Biochemist: Which surface of the target does this nanobody cover? The target is a DUF4176 domain-containing protein from Butyrivibrio, possibly just one domain of it.

Target: MEKILPIGSVVKVKNLKKYMMIFGYLQSHGAHPDVCFDYVGVPYPEGNIDLRAHFGFQRSDIEQVVFEGYRDDDFEGIEKLFEIKDTYMKEKRKGEENQ

Starting nanobody: QVKLQQSGGGLVQPGGSLRLSCAASESLLDFLFVGWYRQAPGNQRELVATIEGPGYPSYADSVKGRFTISRDNAKNTVYLQMNNLEPGDTAVYYCNLGYISADAEFEEYWGQGTQVTVSS

Folding the sequences together gives this model.
């Protein structure tokens, strides 16, 4: 399982020059209600200044981790949620292939 | 100041295709939002297609499966490929790009508009 980044991490996301700060997890966002994004970010350094500048993105969209945020034992719960999502996506895909 | 130059419209028969272009004077990597809107006479401007974040496209229900939004970062150009055009697609099409200025404000820029006319 890929390393899950904590809230406050700053990343370079493909196709965007501005860095994004991770500020949420496992959410639908914007015009994509059917997509569960791994992360939701706000622009760095401006932060949450305008709702139109929030974006969802996946782990695979990250080109560079510029700064890794704080994590402690409480973060284990977030990692477990991602494990549940990853397992669900594997079982869903496997079920579709067998049909 | 960002300048957007549109091209590619015109008159086409039903079932035909057109590709609209919107060339930006700045790198597309500077924009957090790119989109296409259209406005028919007597109507309000409506969103047609958008690309958010790293490249997640979304479409109005009326154009799904017929229109495709894309970007070419090397040419700083956003495209709208329009296939199987219908008379109801007749409108002026506008590209719209959004970014955060040096003053930490969200700003939007609009192209000049491109007429698309679908009639036999």
């Amino acid at each position: 399982m890929e390393k899950i980044l904590p809230i406050g991490s700053v990343v370079k996301v493909k196709n965007l020059k501005k860095y994004m700060m991770i500020f949420g997890y496992l959410q639908s966002h914007g015009a994509h209600p059917d997509v569960c994004f791994d992360y939701v970010g706000v622009p760095y350094p401006e932060g949450n200044i305008d709702l139109r500048a929030h974006f969802g993105f996946q782990r695979s969209d990250i080109e560079q981790v510029v700064f890794e945020g704080y994590r402690d034992d409480d973060f284990e719960g977030i990692e477990k949620l991602f494990e549940i999502k990853d397992t669900y996506m594997k079982e869903k895909r496997k079920g579709e292939e067998n049909q | 100041q960002v300048k957007l130059q549109q091209s590619g419209g015109g008159l086409v028969q039903p079932g035909g295709s057109l590709r609209l272009s919107c060339a930006a004077s700045e790198s597309l990597l500077d924009f957090l939002f790119v989109g296409w809107y259209r406005q028919a006479p007597g109507n309000q401007r409506e969103l047609v297609a958008t690309i958010e974040g790293p490249g997640y496209p979304s479409y109005a229900d009326s154009v799904k499966g017929r229109f495709t939004i894309s970007r070419d970062n090397a040419k700083n150009t956003v495209y709208l490929q329009m296939n199987n055009l219908e008379p109801g697609d007749t409108a002026v099409y506008y590209c719209n790009l959004g970014y955060i200025s040096a003053d930490a404000e969200f700003e939007e820029y609009w192209g000049q508009g491109t007429q698309v006319t679908v009639s036999s």

Structural biologist: It covers strands bearing the target's Val13, Phe37, Phe55 and Phe57, the helical Arg52, Ala53 and Asp61, and loops around Asn15, His32 and Glu46. Nothing here has been made or assayed, so structures and binding effects are all computed.

Numbering runs sequentially along each chain, with no antibody scheme. Mutations are always in the binder, and the residues they touch are the target's. Each mutant is compared with the template, the best design so far.

Biochemist: What happens with leucine in place of Pro54?

Structural biologist: This CDR2 proline rests against the target's Val13, Lys14, Phe57 and Asp61, and its backbone hydrogen-bonds to Asn15. The mutant is predicted to bind far worse. No reliable pose emerges, perhaps because leucine is too long for the site.

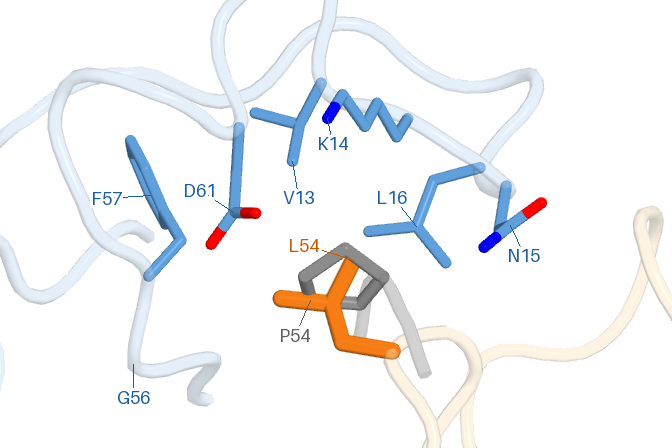
Leucine (orange) in place of Pro54 (gray), with target residues in blue, including Val13, Lys14 and Phe57. Throughout, dashed lines are the polar contacts of just the one model drawn; a bond that most other predictions lack is treated as absent in the text.

Biochemist: And arginine in place of Pro54, with tryptophan in place of Phe106?

Structural biologist: Besides the proline site, this involves CDR3, where Phe106 lies against the target's Asp50, Arg52 and Ala53. A weaker binder is expected. Its placement is uncertain, and either larger side chain could be responsible.

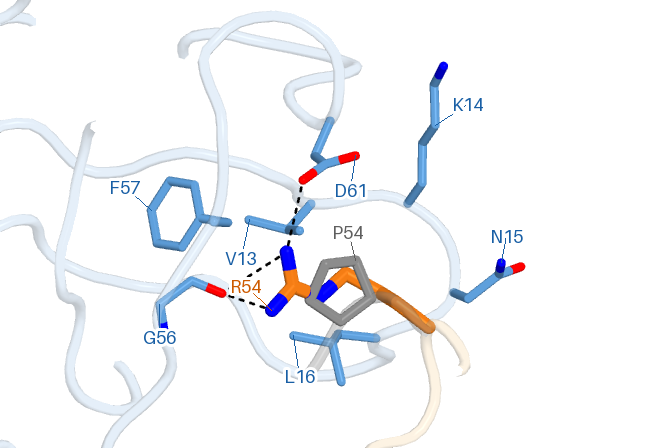
Arginine in place of Pro54, near the target's Val13, Phe57 and Asp61.

Biochemist: What about valine in place of both Phe33 and Pro54, plus glutamine in place of Ser58?

Structural biologist: Phe33 grazes the target's Phe55, Ser58 meets Ala31, and Pro54 sits by Val13 and Phe57. Predicted binding is about the same. Val54 keeps the proline's contacts, Val33 settles against Phe55, and Gln58 still meets Ala31. Valine's compact, nonpolar shape probably makes it a reasonable stand-in for proline.

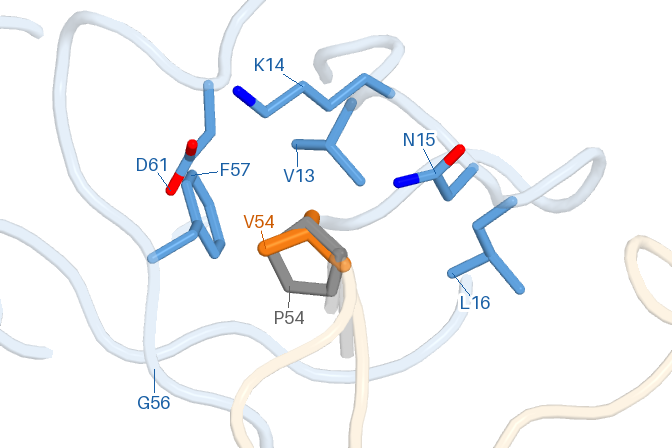
Valine in place of Pro54, near the target's Val13, Lys14 and Phe57.

Biochemist: Suppose we have lysine in place of Pro54, and tyrosine in place of both Ile100 and Phe106?

Structural biologist: Ile100 contacts the target's Pro43, Glu46 and Ile49, Phe106 covers Arg52, and Pro54 adjoins Lys14. This mutant is expected to be a much weaker binder, with no dependable pose. I suspect the long, charged lysine, but the tyrosines may contribute.

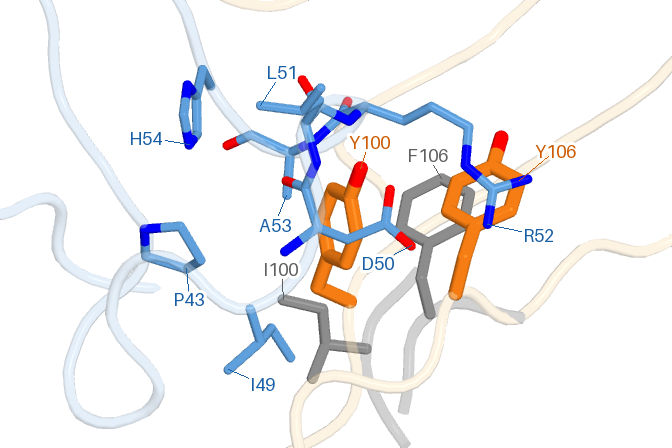
Tyrosine in place of Ile100 and Phe106, laid onto the template's pose near the target's Pro43, Ile49 and Arg52.

Biochemist: How about threonine in place of Gly53, lysine in place of Pro54 and alanine in place of Pro57?

Structural biologist: Flanking the Pro54 site, Gly53 skims the target's Leu16 and Phe55, and Pro57 brushes His32. The prediction is that it binds far worse. No convincing complex forms. Lysine is again suspect, though replacing a glycine and two prolines could also reshape CDR2.

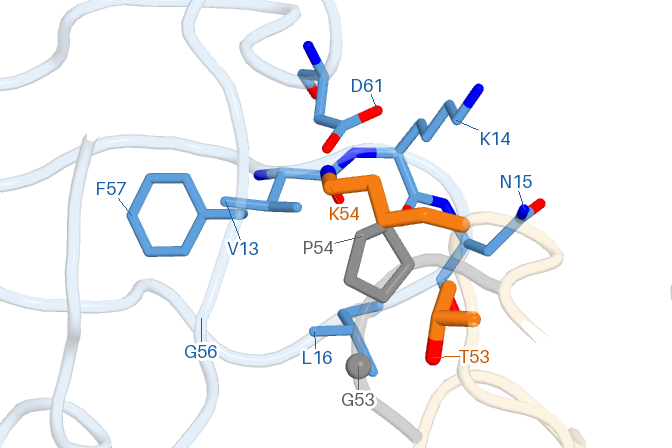
Threonine in place of Gly53 and lysine in place of Pro54, laid onto the template's pose near the target's Leu16 and Phe57.

Biochemist: What does tryptophan in place of Pro54 do alone?

Structural biologist: It replaces the small ring lying against the target's Val13 and Phe57. A far weaker binder is expected. The pose is unresolved, and as with leucine, I infer a lack of room.

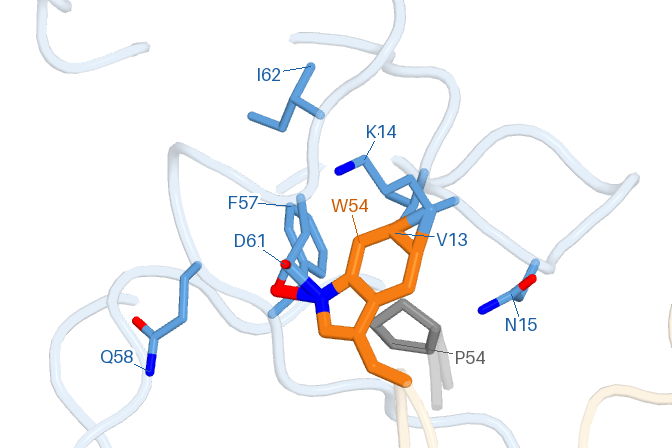
Tryptophan in place of Pro54, near the target's Val13, Phe57 and Asp61.

Biochemist: And tyrosine in place of Phe106, with leucine in place of Glu108?

Structural biologist: Phe106 lies against the target's Asp50, Arg52 and Ala53, while Glu108 forms a salt bridge with Arg52. The mutant is predicted to bind about as well as the template. Tyrosine preserves the ring's contacts, and leucine hardly reaches Arg52. The salt bridge seems dispensable, as exposed ones often are.

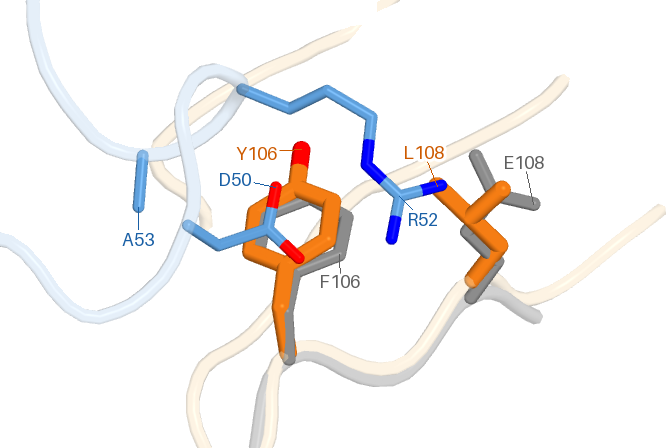
Tyrosine in place of Phe106 and leucine in place of Glu108, near the target's Asp50, Arg52 and Ala53.

Biochemist: Take proline in place of Glu52, serine in place of Pro54 and threonine in place of Glu108.

Structural biologist: Glu52 leans on the target's Phe55, Pro54 on Val13 and Phe57, and Glu108 pairs with Arg52. This one is predicted to bind much worse and has no credible pose. Proline might distort the backbone, or serine may offer too little nonpolar surface.

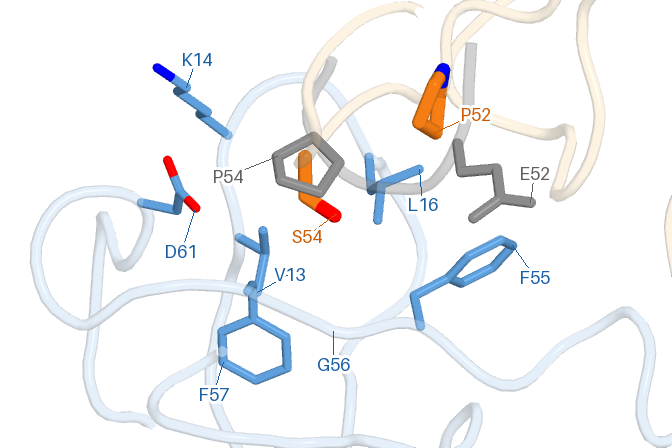
Proline in place of Glu52 and serine in place of Pro54, laid onto the template's pose near the target's Phe55 and Phe57.

Biochemist: What of valine in place of Ser58, tryptophan in place of Ile100 and asparagine in place of Phe106?

Structural biologist: The originals touch the target's Ala31, the Pro43 patch and the Arg52 patch, respectively. The mutant is expected to be a weaker binder. Without a trustworthy pose, I can only suggest that tryptophan crowds its site or asparagine covers less than a ring does.

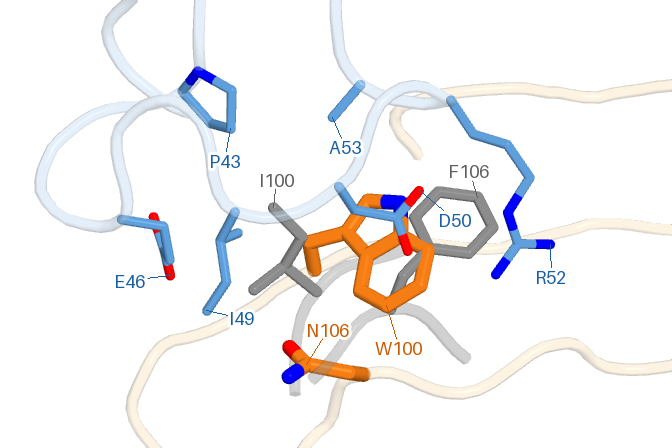
Tryptophan in place of Ile100 and asparagine in place of Phe106, near the target's Pro43, Ile49 and Arg52.

Biochemist: And phenylalanine in place of Leu29, serine in place of Pro54 and valine in place of Ala104?

Structural biologist: Leu29 in CDR1 contacts the target's Asn15 and Lys17, with a backbone hydrogen bond to the latter. Pro54 meets Val13 and Phe57, and Ala104 grazes Glu46 and Ile49. Far worse binding is predicted, with no settled pose. Serine recurs, hinting that smallness is not enough at 54, though it never appears alone.

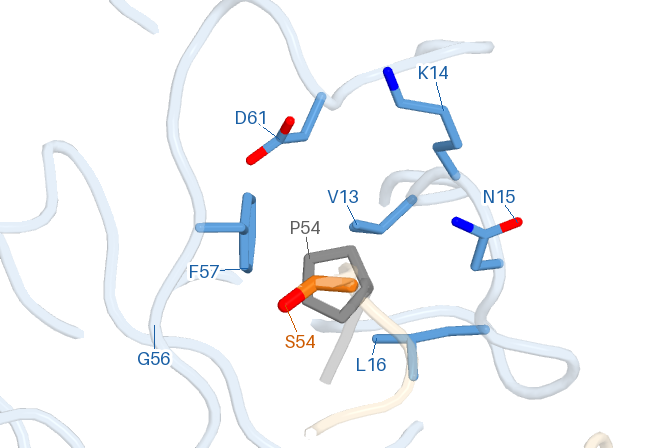
Serine in place of Pro54, near the target's Val13, Lys14 and Phe57.

Biochemist: What about phenylalanine in place of Pro57?

Structural biologist: That proline only brushes the target's His32. The mutant is expected to be about as strong a binder as the template. Phenylalanine is equally peripheral, which probably explains the tolerance, although the binder's Pro54 takes over contact with the target's Phe55 from Leu32 and Glu52.

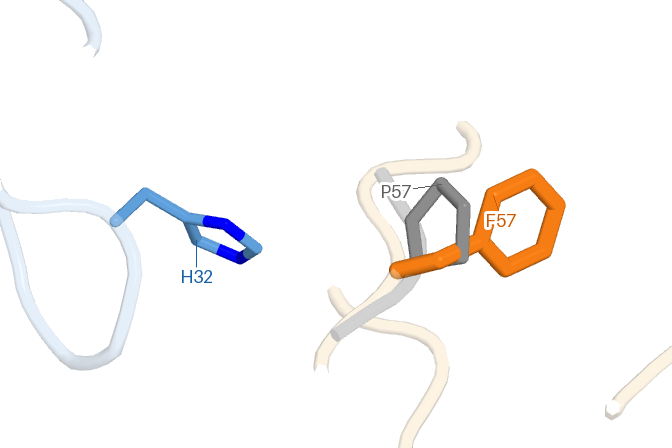
Phenylalanine in place of Pro57, beside the target's His32.

Biochemist: And alanine in place of Gly53?

Structural biologist: The glycine makes only glancing contact with the target's Leu16 and Phe55. This mutant is predicted to bind better and becomes the template. Alanine nestles against Asn15 and Leu16, and its backbone hydrogen-bonds to Asn15. The binder's Pro54 gives up that bond, along with Val13 and Lys14, and gains Phe55, while Glu52 gains a hydrogen bond to the target's His32. The methyl group plausibly fills a small gap and steadies the loop.

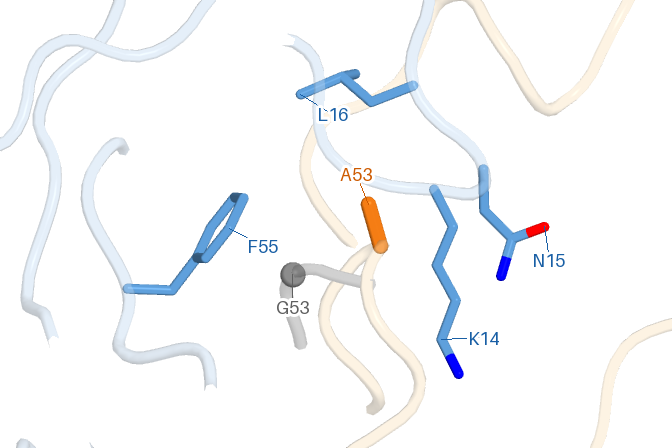
Alanine in place of Gly53, near the target's Asn15, Leu16 and Phe55.

Biochemist: How about glutamate in place of Leu29, with isoleucine in place of Phe33?

Structural biologist: Leu29 lies along the target's Asn15 and Lys17, and Phe33 now grazes Arg52. A stronger binder is expected, so both mutations join the template. Glu29 keeps leucine's contacts, including the backbone bond, and Ile33 stays marginal. Negative charge near Lys17 may help, but no new salt bridge appears, and the contacts don't explain the gain.

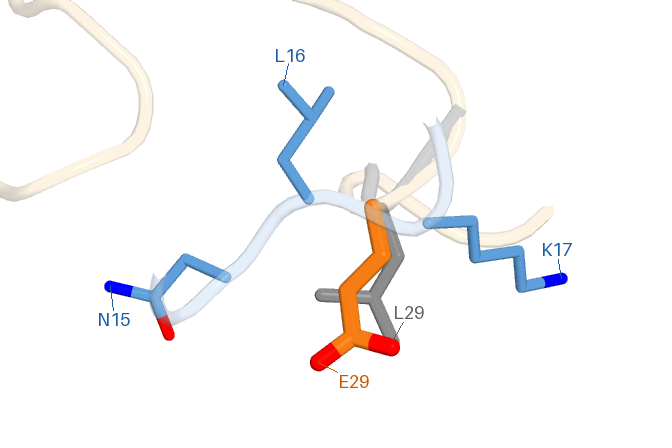
Glutamate in place of Leu29, near the target's Asn15, Leu16 and Lys17.

Biochemist: Then histidine in place of Ala53, with isoleucine in place of Pro57?

Structural biologist: The binder's Ala53 bonds to the target's Asn15 and fits against Leu16 and Phe55, while Pro57 skims His32. The mutant is predicted to bind far worse. It lacks a reliable pose, probably because histidine overfills the space a methyl occupies.

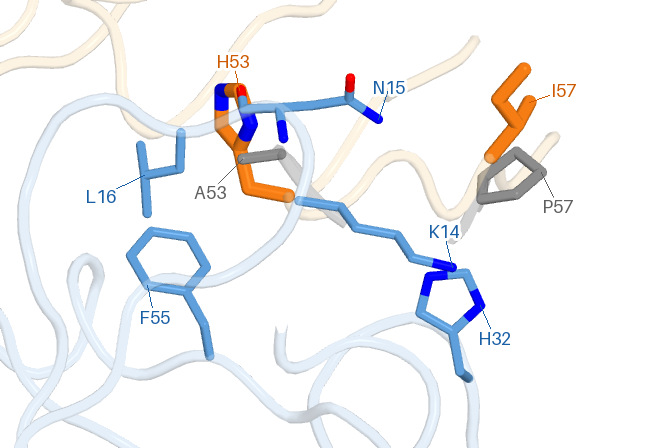
Histidine in place of Ala53 and isoleucine in place of Pro57, near the target's Leu16, His32 and Phe55.

Biochemist: What about isoleucine in place of Pro57, lysine in place of Ala104 and glutamine in place of Glu108?

Structural biologist: Pro57 lightly touches the target's His32, Ala104 does the same with Glu46 and Ile49, and Glu108 pairs with Arg52. This combination is predicted to bind better, and all three mutations are carried forward. Lys104 forms a salt bridge with Glu46, despite approaching the target's like-charged Lys18. Ile57 remains peripheral, and Gln108 loses the Arg52 bridge. The new charge pair is a plausible cause, though no mutant isolates it.

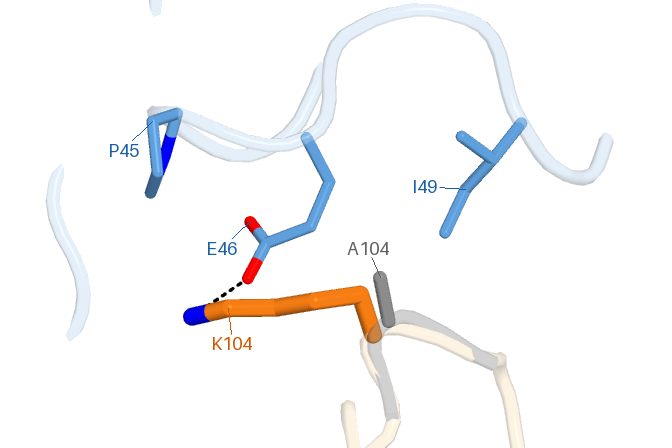
Lysine in place of Ala104, near the target's Pro45, Glu46 and Ile49.

Biochemist: And valine in place of Glu52, with tryptophan in place of Ala53?

Structural biologist: Glu52 hydrogen-bonds to the target's His32, and both residues touch Phe55. The mutant is expected to be a much weaker binder, and its position is unclear. Valine cannot make that side-chain bond, and tryptophan is probably too bulky beside Leu16.

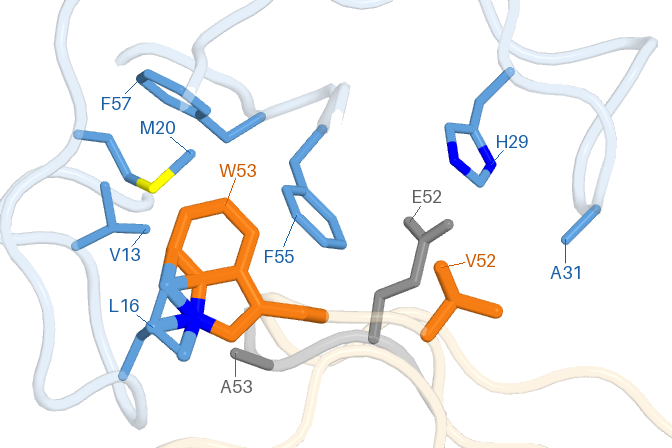
Valine in place of Glu52 and tryptophan in place of Ala53, near the target's Leu16, Met20 and Phe55.

Biochemist: What happens with glycine in place of Ala53?

Structural biologist: That removes the methyl lying against the target's Leu16 and Phe55. The mutant is predicted to bind worse. Glycine scarcely meets Phe55, and the Asn15 hydrogen bond returns to the binder's Pro54. This supports the idea that the methyl fills a useful space.

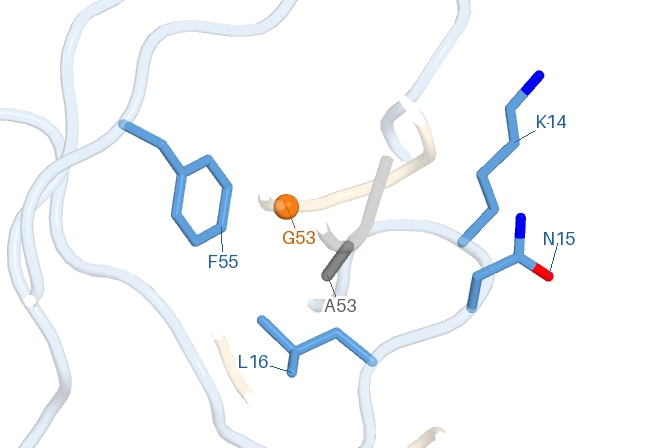
Glycine in place of Ala53, near the target's Asn15, Leu16 and Phe55.

Biochemist: And asparagine in place of Leu32, with isoleucine in place of Glu52?

Structural biologist: Leu32 covers the target's Ala53 and Phe55, while Glu52 touches Phe55 and bonds to His32. A far weaker binder is expected. No clear pose results, and the loss of either nonpolar cover or the hydrogen bond might be why.

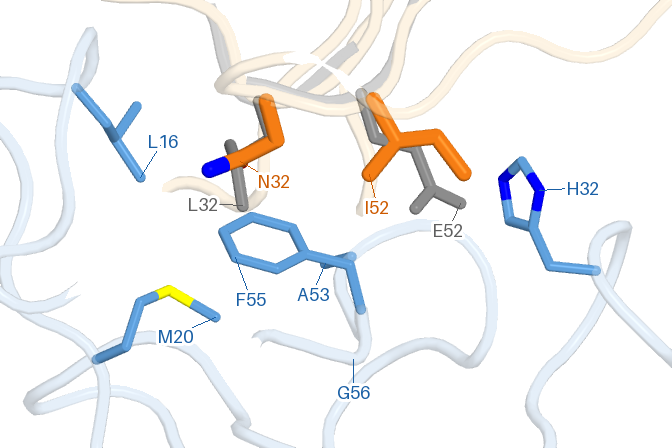
Asparagine in place of Leu32 and isoleucine in place of Glu52, laid onto the template's pose near the target's His32, Ala53 and Phe55.

Biochemist: Which design comes out best overall?

Structural biologist: The template carrying Glu29, Ile33, Ala53, Ile57, Lys104 and Gln108. It is predicted to bind far better than the starting nanobody, with a confidently modelled interface.

Final nanobody: QVKLQQSGGGLVQPGGSLRLSCAASESLEDFLIVGWYRQAPGNQRELVATIEAPGYISYADSVKGRFTISRDNAKNTVYLQMNNLEPGDTAVYYCNLGYISADKEFEQYWGQGTQVTVSS

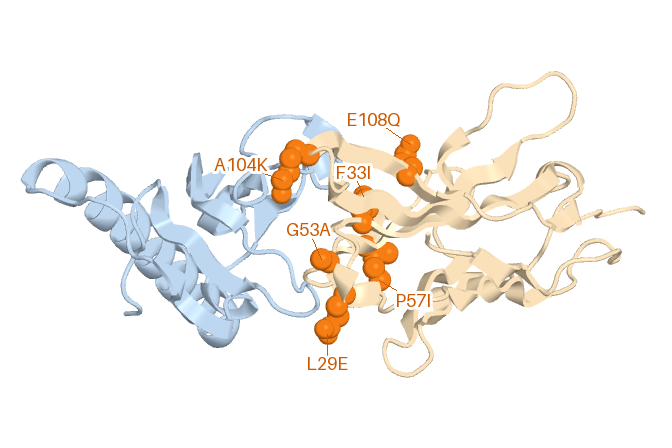
The final complex, with the target pale blue, the binder pale orange and side chains that differ from the start as orange spheres.

Biochemist: So what does this target want from a binder?

Structural biologist: The predictions favor a compact CDR2, with alanine at 53 against the target's Leu16 and Phe55, and proline at 54, where valine seems tolerable. The binder's Glu52 hydrogen-bonds to the target's His32, and Tyr56, never varied, contacts His32, Phe37 and Asp61.

In CDR1, they favor nonpolar Leu32 over the target's Phe55, and the acidic Glu29 and Asp30 beside Lys17. In CDR3, they favor Ile100 against the target's Pro43, Lys104 opposite Glu46, and phenylalanine or tyrosine at 106 over Arg52. Positions 57 and 108 appear forgiving.

They disfavor long or bulky side chains at 54, glycine at 53, and probably large rings there too. Replacing Glu52 or Leu32 also looks risky, though that evidence comes only from combined mutations.